Mutating an antibody Fv against the PNT domain of ETS homologous factor

The starting design is an antibody Fv that sits against a largely helical face of the PNT domain of ETS homologous factor from Pan paniscus. Every structure and binding outcome here is computed rather than measured.

Target sequence: STCNVSSGFFGGQWHEIHPQYWTKYQVWEWLQHLLDTNQLDASCIPFQEFDINGEHLCSMSLQEFTRAAGTAGQLLYSNLQHLKWNG

Starting design: VH: EVQLVQSGAEVKKPGESLKISCKGSGYTSPLNIIGWVRQMPGKGLEWMGDIFVLISSTTYSEKFKVQVTISADKSISTAYLQWSSLKASDTAMYYCARLALRIDGQSVPAFLYWGQGTLVTVSS VL: DIVMTQTPLSLSVTPGQPASISCRSSQSLLAPDGDNYLHWYLQKPGQSPQLLIYKASNRLSGVPDRFSGSGSGTDFTLKISRVEAEDVGVYYCSQHNESSSTFGQGTKVEIK

Computed backbone of the complex, before any changes:
Amino acid sequence: STCNVSSGFFGGQWHEIHPQYWTKYQVWEWLQHLLDTNQLDASCIPFQEFDINGEHLCSMSLQEFTRAAGTAGQLLYSNLQHLKWNG
Amino acid sequence: EVQLVQSGAEVKKPGESLKISCKGSGYTSPLNIIGWVRQMPGKGLEWMGDIFVLISSTTYSEKFKVQVTISADKSISTAYLQWSSLKASDTAMYYCARLALRIDGQSVPAFLYWGQGTLVTVSS
Amino acid sequence: DIVMTQTPLSLSVTPGQPASISCRSSQSLLAPDGDNYLHWYLQKPGQSPQLLIYKASNRLSGVPDRFSGSGSGTDFTLKISRVEAEDVGVYYCSQHNESSSTFGQGTKVEIK
């Protein structure tokens, strides 16, 4: 099945630090928050592909996000770029 | 309310295998990370490792990574600690605990919820 | 691995008197967010450990205000302003990062 991604501006408490410094726990919290705020089913983001810390996450290209998360990949990538640039 | 219920006490002989369990309930977050902590008789607490139940991603203490296997069954919210061959020195109390990633709206990786403990006795 | 060292390892206190426990880490526990990721646990006799203080100085809801935590970087202190009978047990400082978690040796607090 294909995840439908709705638009959403992301904000949260772990935005207090730049994503490159996130622990893997904070990466998972970020993923879960995006699922919740976009009302997405848990299957839309394969957490197994994001068993990484923020430094690794920030090094990923759009293509890598799309490969890892399918249609949700663009949501993840766009949200992360916003946090990296505006954080 | 969050509860962690561990399997009952075990009396085993050296060389036997053992798998003990930690069943969680009452969670409000799907980010379920369970740690295992050993306490030898009269001694302090030792972290053995933890597991992110959703994806079975484990992190082991260097001391314990070749001695035990940590696993989980997400369908029943249960984490496991397993030995393939017990030694007398494995006699200890084993606690499971859930890592709270958020406390009072703050991001905190701390063990907030603890099981009751499983006493494992290994003797000839 | 981060080594957590507690002093003293044992403390005998007259009821109503203060107690102070020191915890030193082999590496700084100060994170980029400006918080120190050092936690304090109490294990009462015959019970599972329980969290008291998280991130060096934050009391968990329900923990009496006679408990306070302080410190930064590598040096941390737990204070009990007036020790009561129910405070008996072993106190552990602890850190948890994405690679490992470690506990101090524990400080046994007794009433004399």

The prefixes H: and L: mark the antibody's heavy and light chains, each numbered sequentially; target residues have no prefix. In the first two heavy-chain loops, H:Leu31, H:Ile33, H:Phe52, H:Leu54 and H:Ile55 gather around Trp28 and Phe47. The third loop, CDR-H3, covers Tyr25 and reaches Glu29, while the light chain meets Tyr21, Thr23, Lys24 and Tyr25. Each mutant is built from and compared with the incumbent, the best design so far.

1. Changing H: threonine 28 to lysine and H: phenylalanine 52 to asparagine is predicted to impair binding. H:Thr28 has no steady contact, whereas H:Phe52 lies against Trp28 and Phe47. A small amide probably suits that aromatic patch poorly, although the mutant cannot be placed reliably.

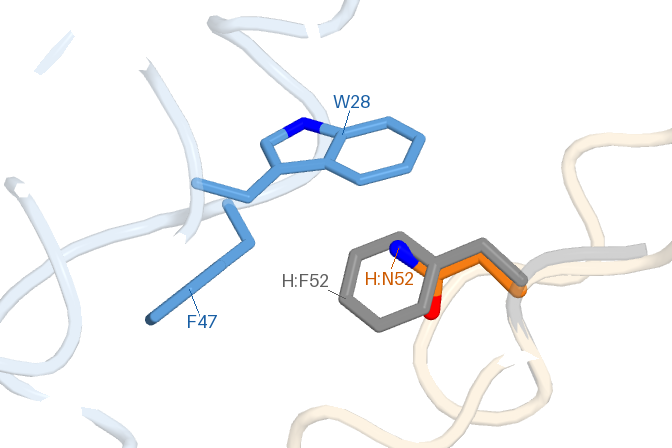
H: phenylalanine 52 to asparagine beside Trp28 and Phe47, with the old side chain gray, the new one orange and target residues blue. Dashes in these pictures mark polar contacts in a single prediction; the text follows the consensus of the predictions, so the two can differ.

2. With H: proline 30 to isoleucine and H: arginine 102 to threonine, the modelled interface improves. H:Ile30 keeps the proline's contact with Gln32 and also reaches Phe47, while H:Thr102 replaces a salt bridge to Glu29 with a hydrogen bond. The added nonpolar contact may explain the gain, but the mutations are not tested separately. Both carry forward.

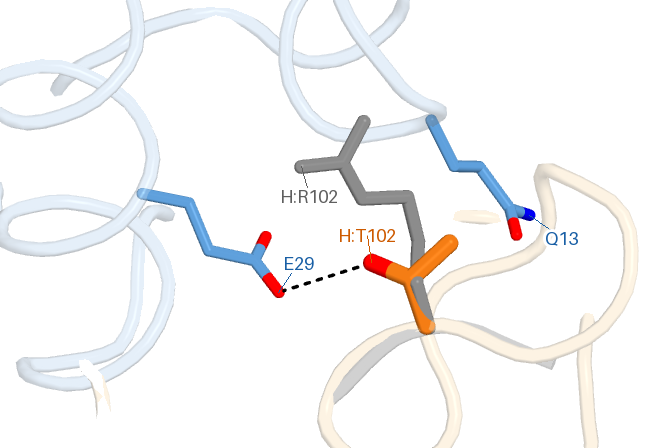
H: arginine 102 to threonine, with Gln13 and Glu29.

3. The mutant combining H: isoleucine 30 to glutamate, H: phenylalanine 52 to valine and L: glutamate 98 to glutamine comes out far behind in the prediction. Both original heavy-chain residues touch Phe47, and L:Glu98 engages Thr23 and Lys24. No dependable pose emerges, so poorer nonpolar coverage of Phe47 is only a possible cause.

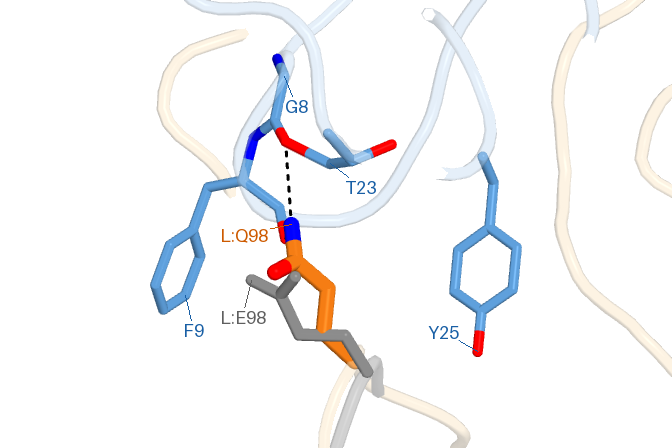
L: glutamate 98 to glutamine near Gly8, Phe9, Thr23 and Tyr25, with the old binder overlaid on the new pose.

4. Mutating H: phenylalanine 52 to leucine and H: leucine 54 to methionine is expected to reduce affinity. H:Met54 still meets Phe47, but H:Leu52 retains only Trp28, and H:Ile30 also loses Phe47. Spanning both target rings may require the breadth of an aromatic side chain.

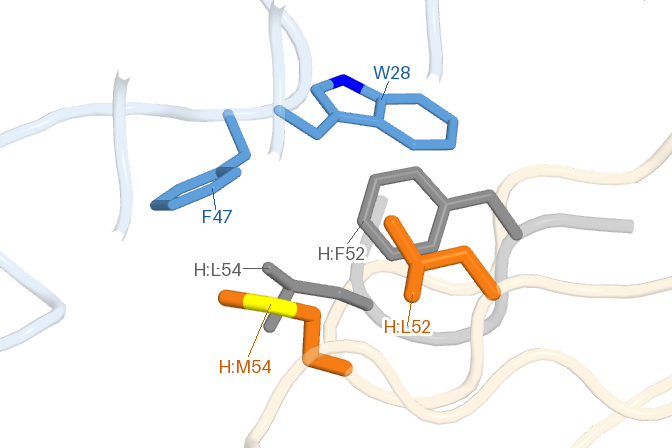
H: phenylalanine 52 to leucine and H: leucine 54 to methionine, with Trp28 and Phe47.

5. For H: threonine 102 to arginine with L: serine 99 to aspartate, the predicted effect is strongly positive. The restored arginine regains the Glu29 salt bridge and lies against both Glu29 and Trp14; neither L:Ser99 nor L:Asp99 steadily touches the target. Arginine's reach and charge offer the likelier explanation, though the aspartate could act indirectly. This mutant becomes the incumbent.

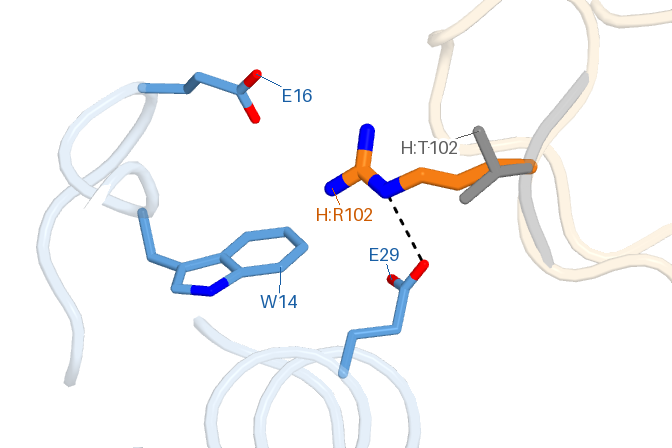
H: threonine 102 to arginine, with Trp14, Glu16 and Glu29.

6. With H: leucine 99 to tryptophan, H: leucine 101 to asparagine and H: arginine 102 to tyrosine, the modelled interface deteriorates sharply. H:Trp99 stays on Tyr25, but H:Asn101 gives up Tyr25 and Glu29, and H:Tyr102 only grazes Gly12 and Glu29. Losing nonpolar contact and the salt bridge together plausibly accounts for the decline.

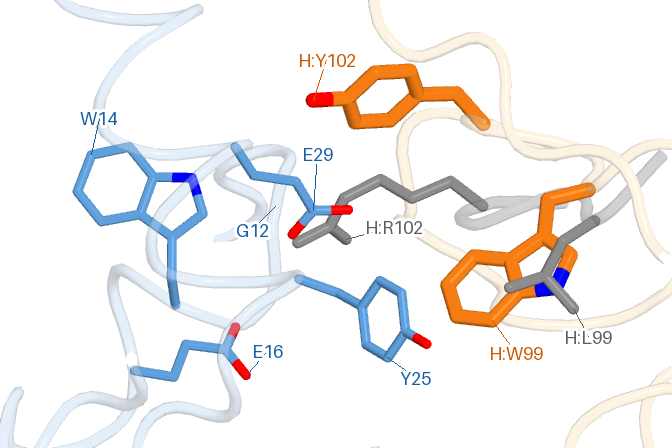
H: arginine 102 to tyrosine and H: leucine 99 to tryptophan, with Trp14, Tyr25 and Glu29.

7. Changing H: alanine 100 to serine and H: alanine 110 to valine probably leaves the mutant behind in the prediction. Neither position has a steady target contact before or after. H:Arg102 gains contacts with Phe9 and Gly11 and lies less closely against Glu29, which hints at a shifted loop.

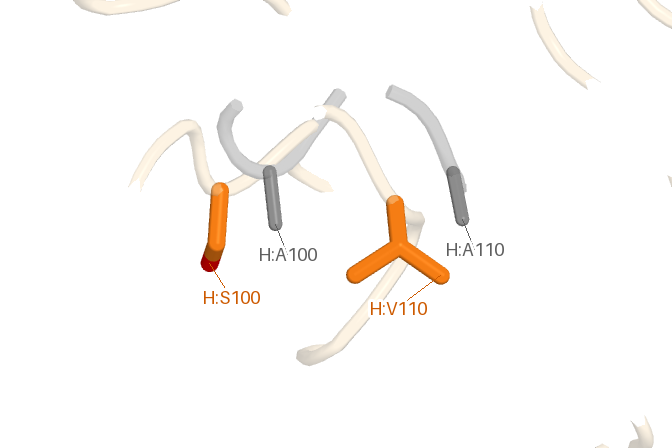
H: alanine 100 to serine and H: alanine 110 to valine, with no target residue near enough to draw.

8. The predicted effect of H: valine 53 to isoleucine with H: arginine 102 to threonine is negative. Neither H:Val53 nor H:Ile53 steadily meets the target. H:Thr102 hydrogen-bonds to Glu29 but lacks the salt bridge and the Trp14 contact, suggesting that the second mutant advances despite its threonine.

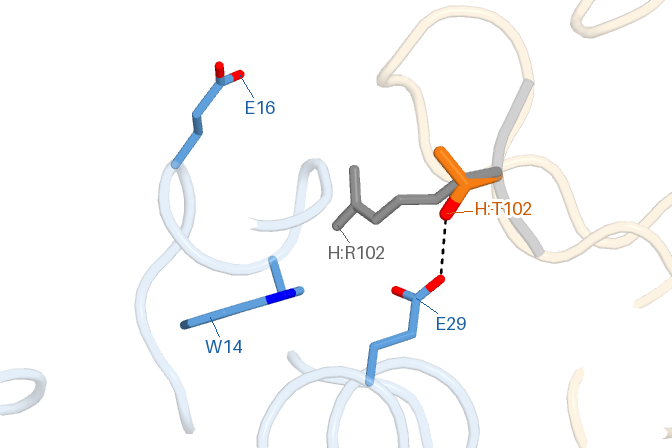
H: arginine 102 to threonine, with Trp14, Glu16 and Glu29.

9. Together, H: leucine 54 to lysine and H: isoleucine 55 to methionine are expected to reduce affinity greatly. Both original residues rest on Phe47, and H:Ile55 also meets Gln48 and Asp51. The mutant's placement is uncertain, but burying a charge beside Phe47 could be costly.

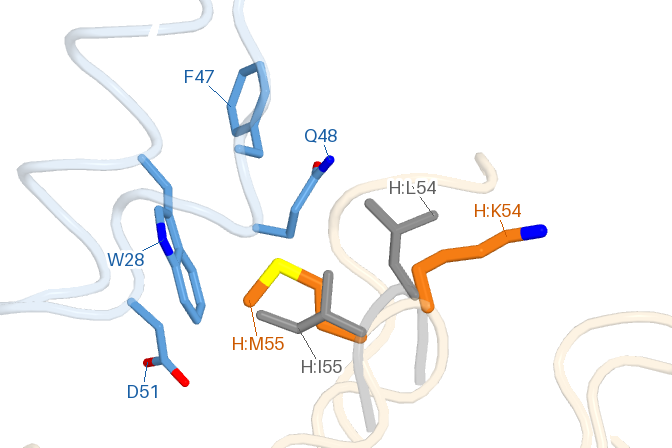
H: isoleucine 55 to methionine and H: leucine 54 to lysine near Phe47, Gln48 and Asp51, with the old binder overlaid on the new pose.

10. Combining H: leucine 99 to tryptophan, H: proline 109 to leucine and L: asparagine 97 to valine is predicted to impair binding severely. Both enlarged heavy-chain residues still touch Tyr25, but H:Leu101 loses that ring, and the faint contact from L:Asn97 disappears. Extra bulk, or the loss of proline's rigidity, may disturb the fit around Tyr25.

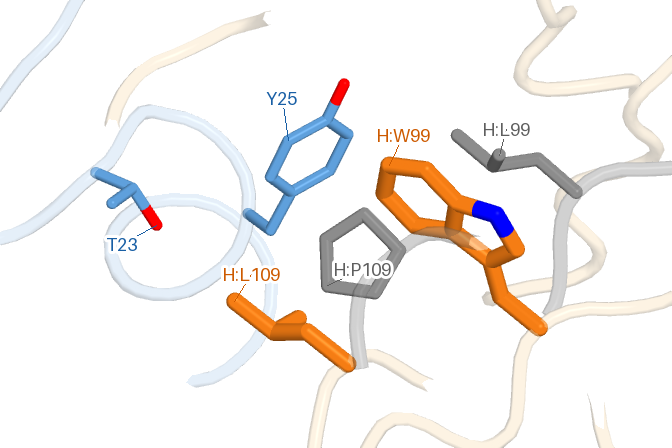
H: proline 109 to leucine and H: leucine 99 to tryptophan, with Thr23 and Tyr25.

11. The mutant with H: leucine 54 to glutamate and H: arginine 102 to lysine falls far behind in the prediction. H:Glu54 leaves Phe47, and H:Lys102 touches Glu29 without forming a salt bridge. Positive charge alone apparently does not reproduce arginine's interaction, though either mutation could dominate the loss.

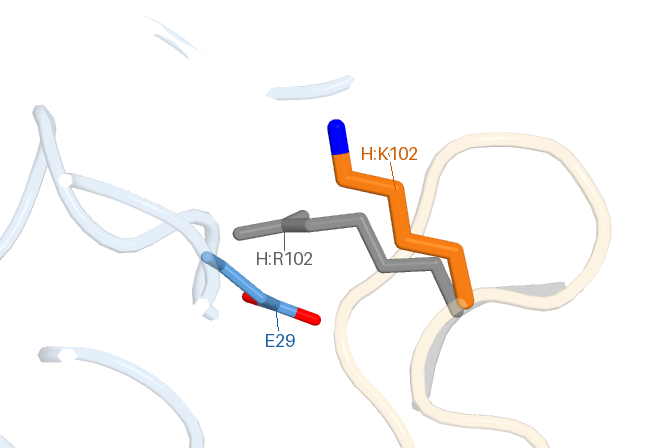
H: arginine 102 to lysine near Glu29, with the old binder overlaid on the new pose.

12. After H: leucine 54 to isoleucine and H: arginine 102 to threonine, the modelled interface deteriorates greatly. The salt bridge again becomes a hydrogen bond, while H:Ile54 loses Phe47 and merely brushes Ala42. The drop exceeds that of the eighth mutant, suggesting that shape matters here: isoleucine is also nonpolar, but branches nearer the backbone.

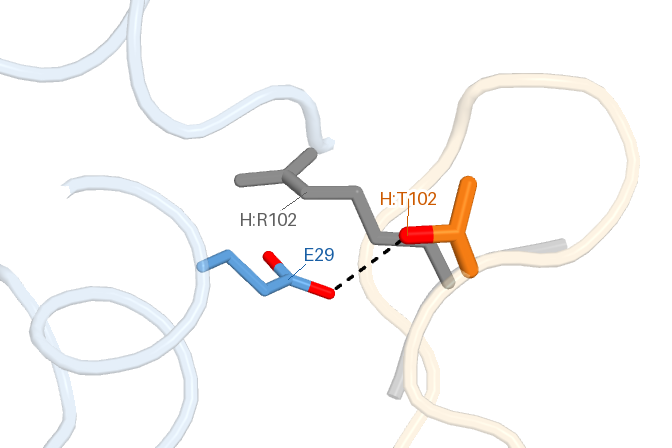
H: arginine 102 to threonine near Glu29, with the old binder overlaid on the new pose.

13. Pairing H: leucine 54 to glutamate with H: isoleucine 55 to methionine has a strongly negative predicted effect. H:Glu54 meets Ala42 instead of Phe47, and H:Met55 keeps Phe47 and Gln48 but trades Asp51 for Pro46. The hydrogen bonds from H:Ser57 to Asp51 and H:Thr59 to Lys24 vanish, so the disturbance seems to spread along the loop.

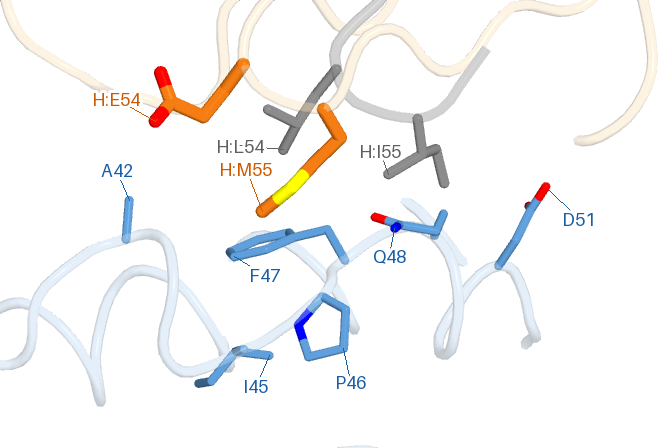
H: isoleucine 55 to methionine and H: leucine 54 to glutamate, with Ala42, Pro46, Phe47 and Gln48.

14. Mutating H: isoleucine 33 to methionine and H: leucine 101 to glutamine is expected to reduce affinity sharply. H:Met33 preserves the contacts with Tyr25 and Trp28, but H:Gln101 leaves Tyr25 and Glu29 and only skims Gln32. The H:Ser57 and H:Thr59 hydrogen bonds also break. As with asparagine earlier, an amide seems a poor substitute for H:Leu101.

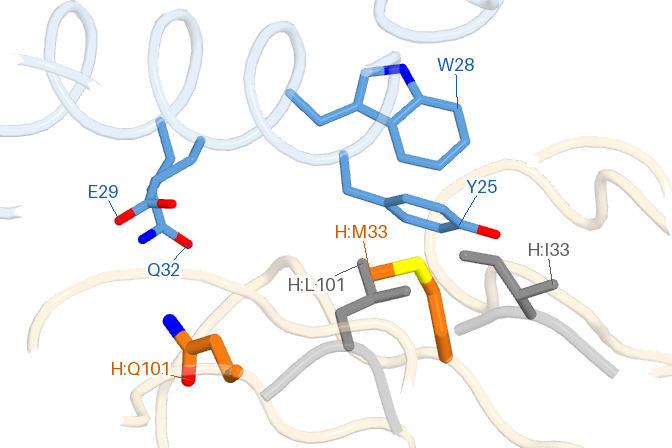
H: isoleucine 33 to methionine and H: leucine 101 to glutamine, with Tyr25, Trp28, Glu29 and Gln32.

15. With H: leucine 31 to tryptophan and H: leucine 101 to lysine, the mutant comes out far behind in the prediction. Between them, the leucines cover Tyr25, Trp28, Glu29 and Gln32. A bulky ring and a charge may fit this central region badly, but there is no trustworthy pose to confirm it.

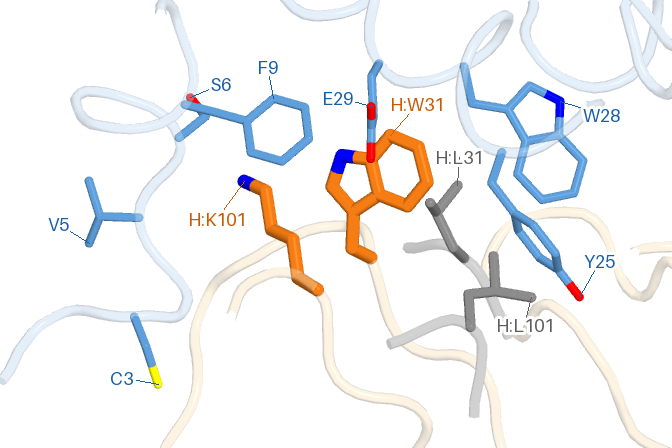
H: leucine 31 to tryptophan and H: leucine 101 to lysine, with Phe9, Tyr25, Trp28 and Glu29.

16. Changing H: isoleucine 30 to leucine and H: isoleucine 55 to lysine is predicted to impair binding greatly. Both isoleucines touch Phe47 in the incumbent, and the mutant's contacts cannot be assigned reliably. Lysine could in principle pair with Asp51, but lost nonpolar contact may outweigh any such attraction.

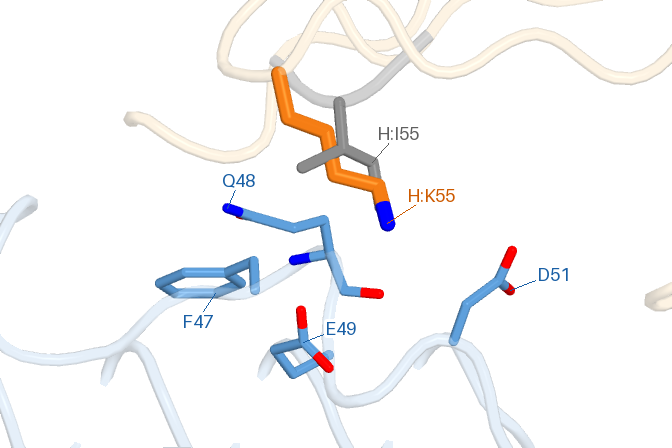
H: isoleucine 55 to lysine, with Phe47, Gln48, Glu49 and Asp51.

17. On changing H: leucine 31 to asparagine and H: proline 109 to leucine, the modelled interface deteriorates severely. H:Leu109 still meets Tyr25, but H:Asn31 keeps only Gln32, losing Trp28 and Glu29, and neighboring H:Ile30 comes off Ala42 and Phe47. Reduced coverage of the aromatic patch is a likely contributor.

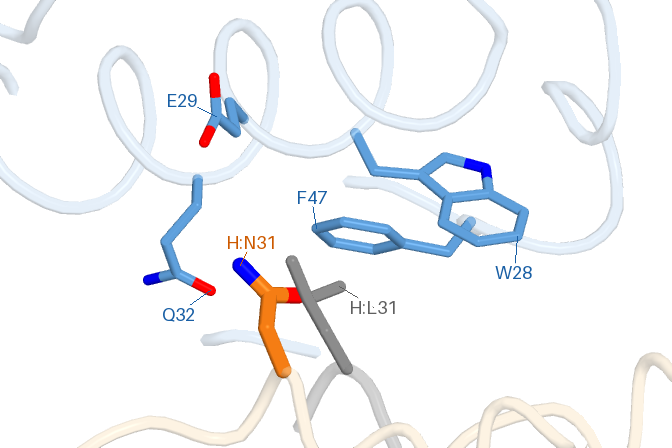
H: leucine 31 to asparagine, with Trp28, Glu29, Gln32 and Phe47.

18. Together, H: leucine 54 to tyrosine, H: aspartate 104 to asparagine and H: alanine 110 to valine are expected to enhance affinity. H:Tyr54 keeps the Phe47 contact, the other two positions still lack steady contacts, and H:Ser107 gains a hydrogen bond to Gln26. Ring-to-ring contact may help, as may an adjustment of CDR-H3, but the credit cannot be divided. All three mutations enter the incumbent.

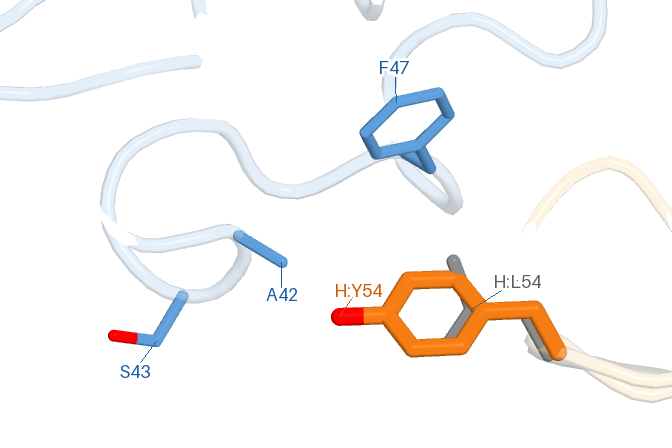
H: leucine 54 to tyrosine, with Ala42, Ser43 and Phe47.

19. For H: serine 57 to lysine, H: arginine 102 to threonine and L: aspartate 33 to glycine, the predicted effect is strongly negative. H:Lys57 turns a hydrogen bond with Asp51 into a salt bridge. However, H:Thr102 forfeits arginine's salt bridge to Glu29 and hydrogen bond to His15, L:Gly33 loses a marginal contact with Ile17, and H:Tyr54 leaves Phe47. The new charge pair apparently cannot offset these losses.

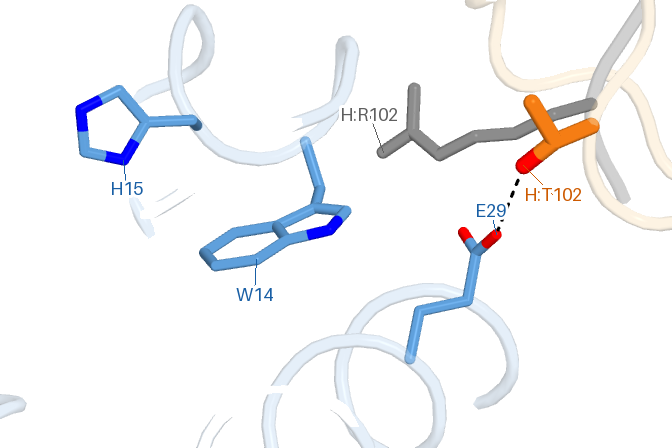
H: arginine 102 to threonine, with Trp14, His15 and Glu29.

The best design overall is the eighteenth mutant, which comes out far ahead of the start in the prediction and has a confidently modelled interface. It differs from the start by H:Ile30, H:Tyr54, H:Asn104, H:Val110 and L:Asp99.

Final design: VH: EVQLVQSGAEVKKPGESLKISCKGSGYTSILNIIGWVRQMPGKGLEWMGDIFVYISSTTYSEKFKVQVTISADKSISTAYLQWSSLKASDTAMYYCARLALRINGQSVPVFLYWGQGTLVTVSS VL: DIVMTQTPLSLSVTPGQPASISCRSSQSLLAPDGDNYLHWYLQKPGQSPQLLIYKASNRLSGVPDRFSGSGSGTDFTLKISRVEAEDVGVYYCSQHNEDSSTFGQGTKVEIK

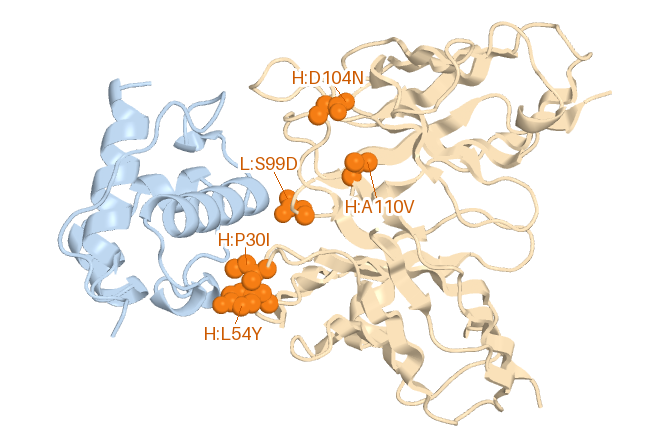
The whole final complex, with the target pale blue, the binder pale orange and side chains that differ from the start as orange spheres.

Against this target, the predictions favor well-fitted nonpolar coverage of three aromatic residues. Trp28 and Phe47 take aliphatic side chains at H:Ile30, H:Leu31, H:Ile33 and H:Ile55, and rings at H:Phe52 and H:Tyr54. Tyr25 takes H:Leu99, H:Leu101 and H:Pro109, with a hydrogen bond from L:His96. Around this core, the favored polar contacts are the salt bridge from H:Arg102 to Glu29 and hydrogen bonds from H:Ser57 to Asp51, from H:Ser107 to Gln26, and from H:Thr59 and L:Glu98 to Lys24.

The predictions disfavor charges beside Phe47, smaller replacements for H:Phe52, polar replacements for H:Leu31 or H:Leu101, added bulk around Tyr25 and, on balance, replacing H:Arg102. Even swaps between leucine and isoleucine deserve caution. Because every mutant carries several mutations, each of these preferences remains an inference from combinations.